User: My nanobody covers a largely helical surface of the bacterial alpha-ketoglutarate-dependent dioxygenase AlkB. What does it touch there?

Target: MLGRLDLPDADVRLQPAWLTAADAAMAFATLHRAIDWENHPVRLFGREHAAPRLSRWFGDAGTAYRYSGIVREPSPWLPPLAALRERLSAELDVEFNSVLANLYRDGRDAMGWHADDEPELGSDPVIASLSLGATRRFVVKHRDGTPRLAVELPAGSLLVMQGRTQANYRHALPRTARPVRPRINLTFRNVATRR

Starting nanobody: QVQLQESGGGLVQPGGSLRLSCAASGLTFIVFYASWYRQAPGKERELVATTNLVFYSTQYADSVKGRFTISRDNAKNTVSLQMNSLKPEDTAVYYCNLEYFRRYKEEDYWGQGTQVTVSS

The two are predicted to dock like this:
Amino acid sequence: MLGRLDLPDADVRLQPAWLTAADAAMAFATLHRAIDWENHPVRLFGREHAAPRLSRWFGDAGTAYRYSGIVREPSPWLPPLAALRERLSAELDVEFNSVLANLYRDGRDAMGWHADDEPELGSDPVIASLSLGATRRFVVKHRDGTPRLAVELPAGSLLVMQGRTQANYRHALPRTARPVRPRINLTFRNVATRR
Amino acid sequence: QVQLQESGGGLVQPGGSLRLSCAASGLTFIVFYASWYRQAPGKERELVATTNLVFYSTQYADSVKGRFTISRDNAKNTVSLQMNSLKPEDTAVYYCNLEYFRRYKEEDYWGQGTQVTVSS
Repeated sequence: MLGRLDLPDADVRLQPAWLTAADAAMAFATLHRAIDWENHPVRLFGREHAAPRLSRWFGDAGTAYRYSGIVREPSPWLPPLAALRERLSAELDVEFNSVLANLYRDGRDAMGWHADDEPELGSDPVIASLSLGATRRFVVKHRDGTPRLAVELPAGSLLVMQGRTQANYRHALPRTARPVRPRINLTFRNVATRR
Repeated sequence: QVQLQESGGGLVQPGGSLRLSCAASGLTFIVFYASWYRQAPGKERELVATTNLVFYSTQYADSVKGRFTISRDNAKNTVSLQMNSLKPEDTAVYYCNLEYFRRYKEEDYWGQGTQVTVSS
């Protein structure tokens, strides 16, 4: 059962054990090995720099997007990712057609402040975020600066962001100096398709 | 349409073994869990064993750990329950259950059950 976090003008819900510990451990081992992780360099001052994480994008045909002048086609679904998509789509009554897999190798890997507000997601998107591996701190902050909230995302937990969340809030996964083991995040979305 | 066919039940003496089998046909969906349940007369149906068909984890009721083993054969699309060191308290009707997820999902699929009787 998803519990709603205390964030006004948002709908953010967390279920800490959406997968059992055993399922989450096996999911991590399976996906860590199966995904062909890539680094998506960012350009700063005309030079490419490594992003502070590895990633891979999967999705249905037609969910391609352009990033840094490059059209990025999704990889075909891997069977275990398709199975998770079906379960999430049924439970949340959403047709998820894509997943972004992120690998945070240690505490130096991070995700900066952002919102999932790209036009192809539409208004008020439903975003399902499944965490595997090491627990990491996730922070949510109103675009006006307050209120803000931090939550730990343990292995097997499902975070769902919906309603006005992306319109009113930003979120991040901060760096940590603590020694941490790798974490995989699977972010499922419904992306408008090109036809 | 999904059809489940259970087999392998019967009468066995205490300490004996049986192997239950659940064959599924007509699957057009990703099945996430396959489970065995049992129901003794006058009792509620209880979970015996579960296997995750996507990530291959297994879980067992405490009363059967070390004696029962759930397994699968993807080639035959079957899930089995090996029951060793059977005790009279294992007497029950055993049911196969498949749990799947789809939007506008159909009901969970259950077999009709197979009787296991452990008696001297």

Reply: It covers a hydrophobic patch bordered by charged residues. Binder F32 in CDR1 lies against target A83, L84 and R87, and binder F55 in CDR2 against target M26, A27, P80 and L84. Binder Y33, N52 and S57 hydrogen-bond to target D23. In CDR3, F101 rests on target R87 and A90, while R103 forms a salt bridge with target E95.

Numbering runs sequentially along each chain, without an antibody scheme. All structures and outcomes here are computed predictions, not measurements.

User: What do the binder replacements F101Y and Y104R do?

Reply: The modelled interface is essentially unchanged, so the starting design remains the current lead. Tyrosine keeps phenylalanine's packing on target R87 and A90. Binder Y104 has no lasting contact, and arginine here only grazes target A90 and D93.

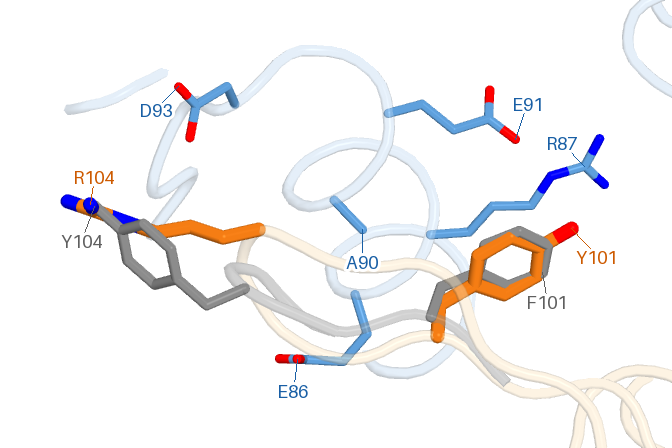
F101Y and Y104R near target R87, A90 and D93, with old side chains gray, new ones orange and target residues blue. Throughout, dashed lines are the polar contacts of just the one model drawn; the text goes by what most predictions agree on, which may be fewer bonds.

User: What about F32S with R102L?

Reply: This design is predicted to bind far more weakly, and cannot be placed reliably. Serine lacks the ring that covers target A83, L84 and R87. That probably matters more than changing binder R102, which only skims the target, though neither replacement is isolated.

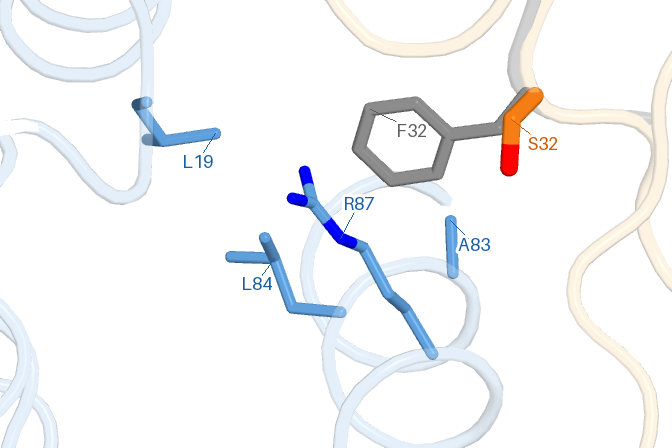
F32S beside target A83, L84 and R87.

User: And Y33W alone, in CDR1?

Reply: The modelled interface deteriorates. Tyrosine hydrogen-bonds to target D23, whereas tryptophan hardly reaches it. The bulkier ring apparently cannot position its own donor as tyrosine positions its hydroxyl.

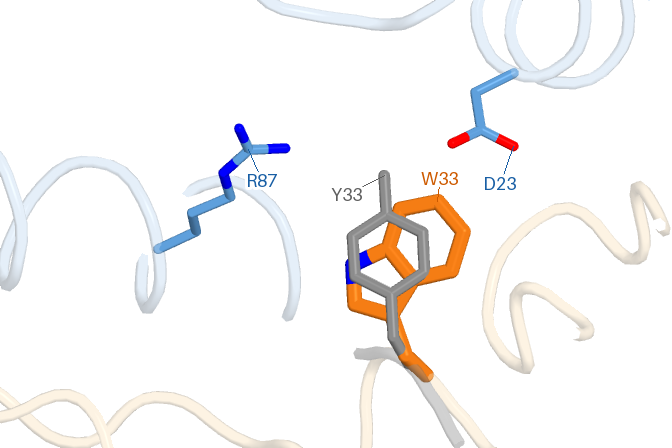
Y33W with target D23 and R87.

User: How does Y104R fare with E107Y, both in CDR3?

Reply: The modelled interface improves, making this the current lead. Unlike tyrosine, binder R104 now lies along target S89, D93, V94 and E95, with a salt bridge to D93 and a hydrogen bond to its backbone. Binder F101 gains target E86, while binder R103 loses its salt bridge. Arginine suits this acidic loop, but barely engages it in the earlier pairing, so E107Y may contribute despite having no steady contact before or after.

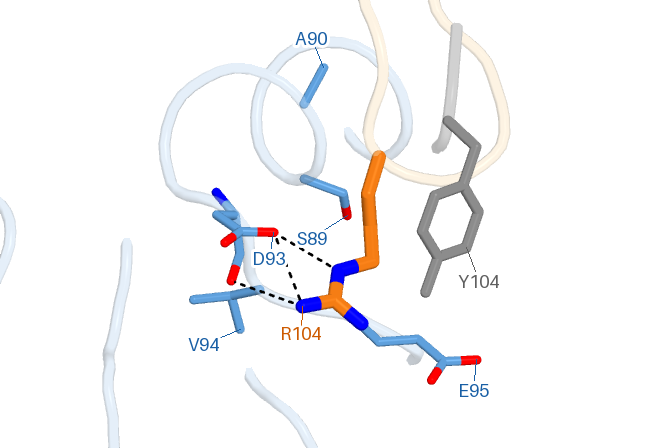
Y104R near target D93, V94 and E95, with the old binder laid onto the new pose.

User: Building on that, what about F55I and F101Y?

Reply: Predicted binding is much weaker, with no dependable placement. Branched isoleucine probably cannot fill the space that binder F55 occupies between target M26, A27, P80 and L84. F101Y, tolerated earlier, is the less likely cause.

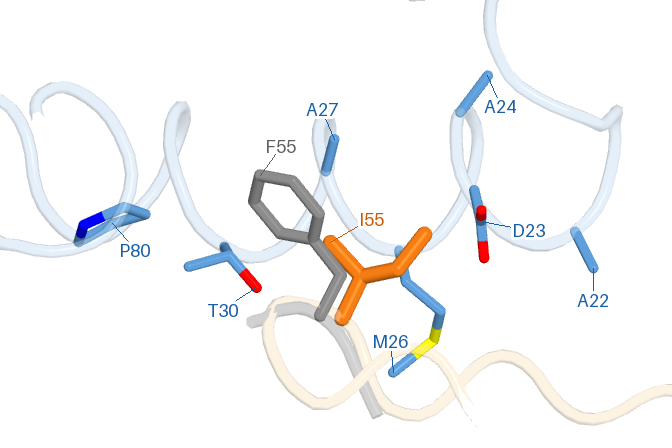
F55I laid onto the earlier design's pose, near target M26, A27 and P80.

User: And F55K with R102Y?

Reply: The modelled interface deteriorates sharply, leaving the binder's position uncertain. Lysine brings a charge to the hydrophobic patch that phenylalanine covers, a plausible cause, although the change at marginal binder R102 cannot be separated from it.

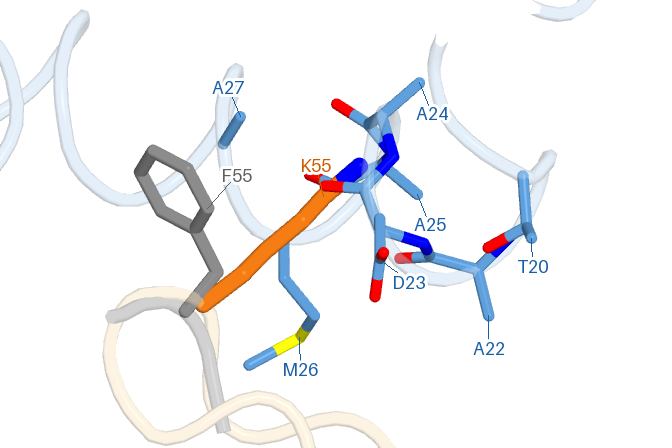
F55K overlaid on the earlier design's pose, near target D23, M26 and A27.

User: What happens with Y33V and F101I?

Reply: The design is predicted to bind much more weakly, and no clear pose emerges. Valine has no hydroxyl for target D23, and isoleucine lacks the flat ring that lies across target E86, R87 and A90. Either loss could be responsible.

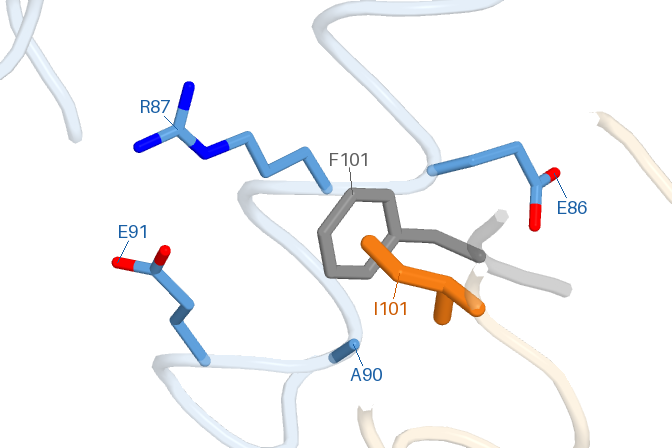
F101I beside target E86, R87 and A90.

User: What about F101Y with R104L?

Reply: Predicted binding is about the same, and the current lead stays. Tyrosine preserves the ring's contacts. Leucine gives up arginine's bonds to target D93 but still touches S89 and E95, suggesting that the salt bridge is dispensable in this pairing.

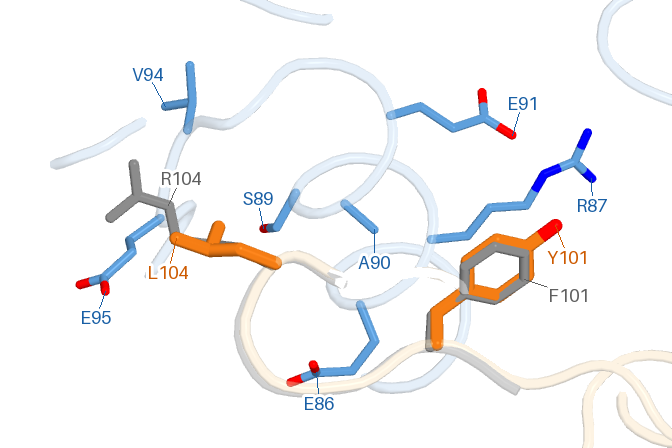
R104L and F101Y near target R87, S89, A90 and E95.

User: And F32L with R104K?

Reply: The modelled interface deteriorates greatly. Leucine only brushes target A83 and R87, losing phenylalanine's contact with L84. Lysine retains the salt bridge to target D93, but loses the backbone hydrogen bond and the S89 contact. Since the previous design tolerates losing arginine, F32L is the likelier cause.

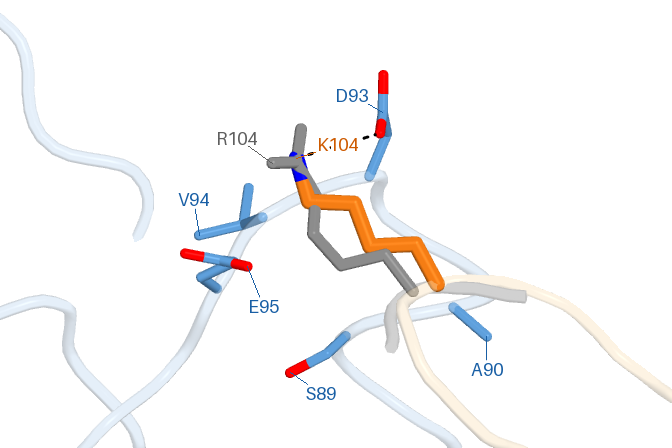
R104K beside target D93, V94 and E95.

User: What do R104G and K105R do?

Reply: They are predicted to weaken binding. Glycine has no side chain to lay along target D93, V94 and E95, while either residue at binder position 105 merely skims target A90. Lost packing at binder position 104 seems the best explanation.

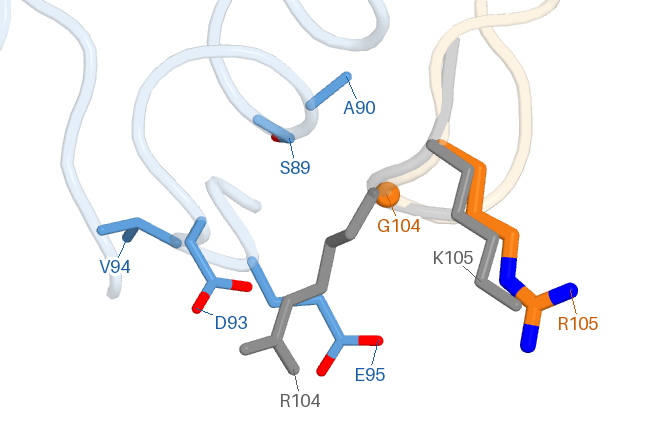
R104G and K105R near target S89, A90 and D93.

User: How about N52V in CDR2 with R103Y?

Reply: The modelled interface deteriorates severely. Valine loses asparagine's hydrogen bond to target D23, and binder Y33 loses its own, hinting that these donors support one another. R103Y also removes a backbone hydrogen bond with target E86, and nearby CDR2 packing shifts, so both replacements may contribute.

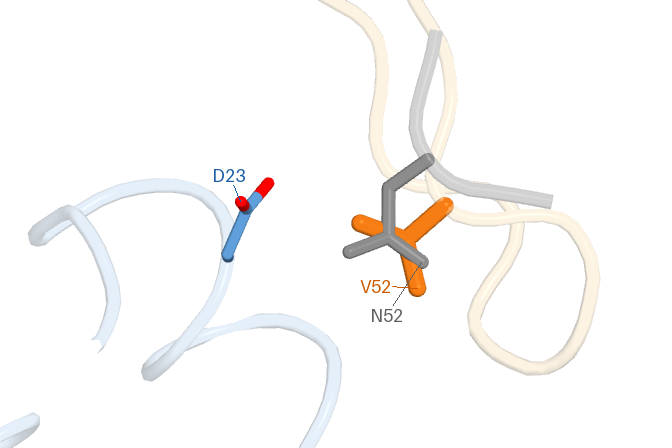
N52V next to target D23.

User: And F101Y with E106I?

Reply: This design is predicted to bind more tightly and becomes the current lead. Tyrosine touches target E86, R87 and A90 just as phenylalanine does. In CDR3, E106 grazes target A90, and isoleucine grazes A90 and E91. These contacts do not explain the gain, though removing a negative charge near target E91 might help.

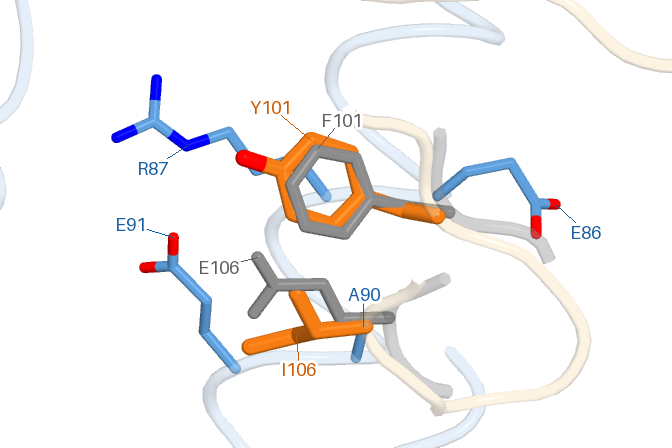
F101Y and E106I with target E86, R87, A90 and E91.

User: What follows from N52K with F55G?

Reply: Much weaker binding is predicted, without a trustworthy pose. Glycine removes the ring spanning target M26, A27, T30, P80 and L84. Lysine complements target D23 in charge, but may be too long to stand in for asparagine.

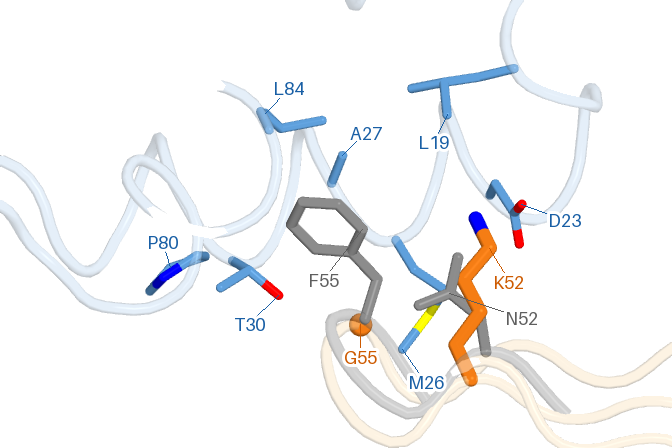
F55G and N52K laid onto the earlier design's pose, near target D23, M26 and L84.

User: What about E99R alone?

Reply: The modelled interface improves, and this becomes the current lead. Neither side chain at this CDR3 position steadily touches the target, so contacts offer no explanation. The charge reversal might suit the acidic surface from a distance, or influence the loop's shape.

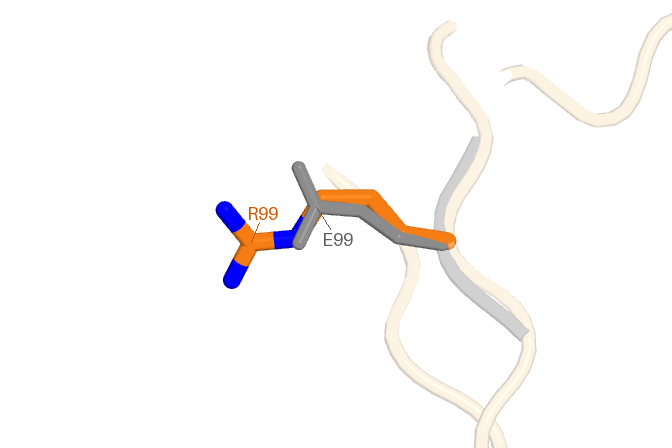
E99R, with no target residue close enough to be drawn.

User: And N52R with Y101D?

Reply: The modelled interface deteriorates drastically, and the binder finds no reliable position. Arginine may crowd the hydrogen bonds around target D23, while aspartate replaces a packed ring with a negative charge beside target E86.

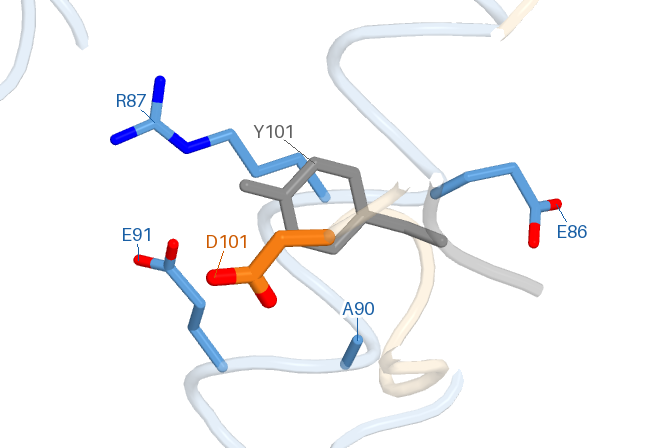
Y101D overlaid on the earlier design's pose, near target E86, R87 and A90.

User: How do Y33R and Y101L fare?

Reply: The design is predicted to bind far more weakly, its placement unresolved. Arginine may not reproduce tyrosine's hydrogen bond to target D23, and leucine may cover target E86, R87 and A90 less well than a ring. Their effects cannot be separated.

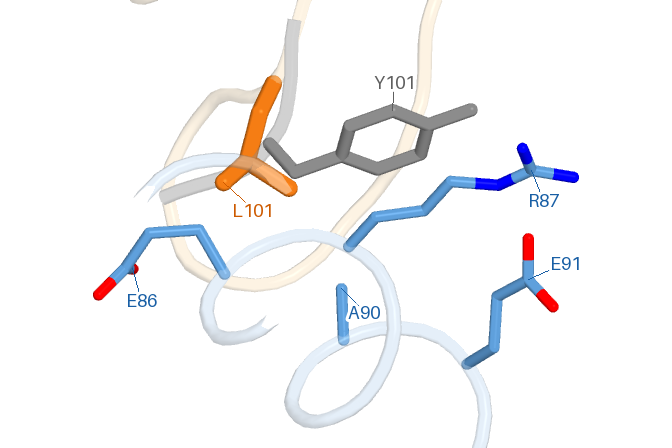
Y101L beside target E86, R87 and A90.

User: What does F55M do by itself?

Reply: The modelled interface deteriorates. Methionine keeps target A27 and L84 and adds D23, but loses M26, T30 and P80. Hydrophobicity alone therefore seems insufficient, and the ring's breadth probably matters.

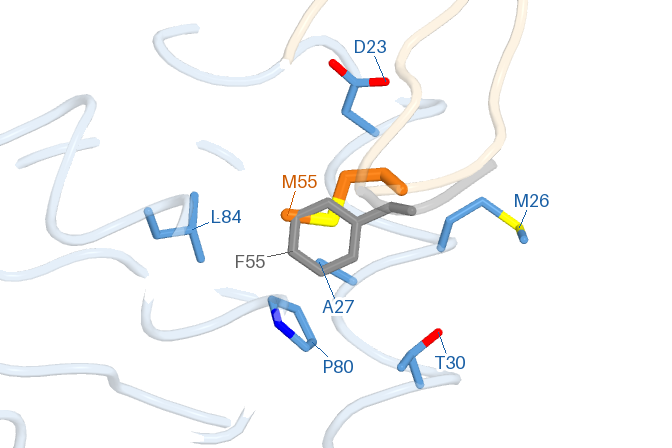
F55M among target M26, A27, T30, P80 and L84.

User: Which design is best overall?

Reply: The one carrying E99R, F101Y, Y104R, E106I and E107Y, which is predicted to bind far more tightly than the start and has a confidently modelled interface. In it, binder R104 forms salt bridges with target D93 and E95, and binder Q59 hydrogen-bonds to target T20.

Final nanobody: QVQLQESGGGLVQPGGSLRLSCAASGLTFIVFYASWYRQAPGKERELVATTNLVFYSTQYADSVKGRFTISRDNAKNTVSLQMNSLKPEDTAVYYCNLRYYRRRKIYDYWGQGTQVTVSS

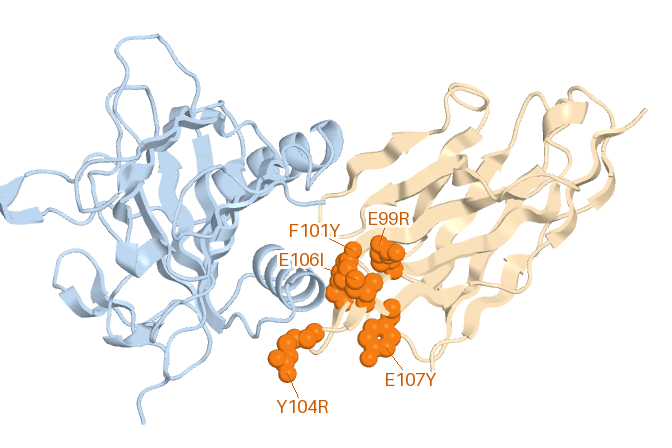
The final complex, with the target pale blue, the binder pale orange and side chains that differ from the start as orange spheres.

User: What does this target want from a binder?

Reply: The predictions favor phenylalanine at binder positions 32 and 55, covering the hydrophobic patch around target L84, and binder Y33, N52 and S57 as hydrogen-bond donors to target D23. Single replacements support F55 and Y33 most directly. Binder position 101 suits phenylalanine or tyrosine against target E86, R87 and A90. Binder position 104 needs enough side chain to reach the loop around target E95: arginine adds salt bridges, though leucine is tolerated alongside F101Y.

Every improving design also removes a CDR3 glutamate, suggesting that less negative charge suits this surface. The predictions argue against replacing the interface's rings with small, aliphatic or charged side chains, disturbing the donors around target D23, or cutting binder position 104 back to glycine.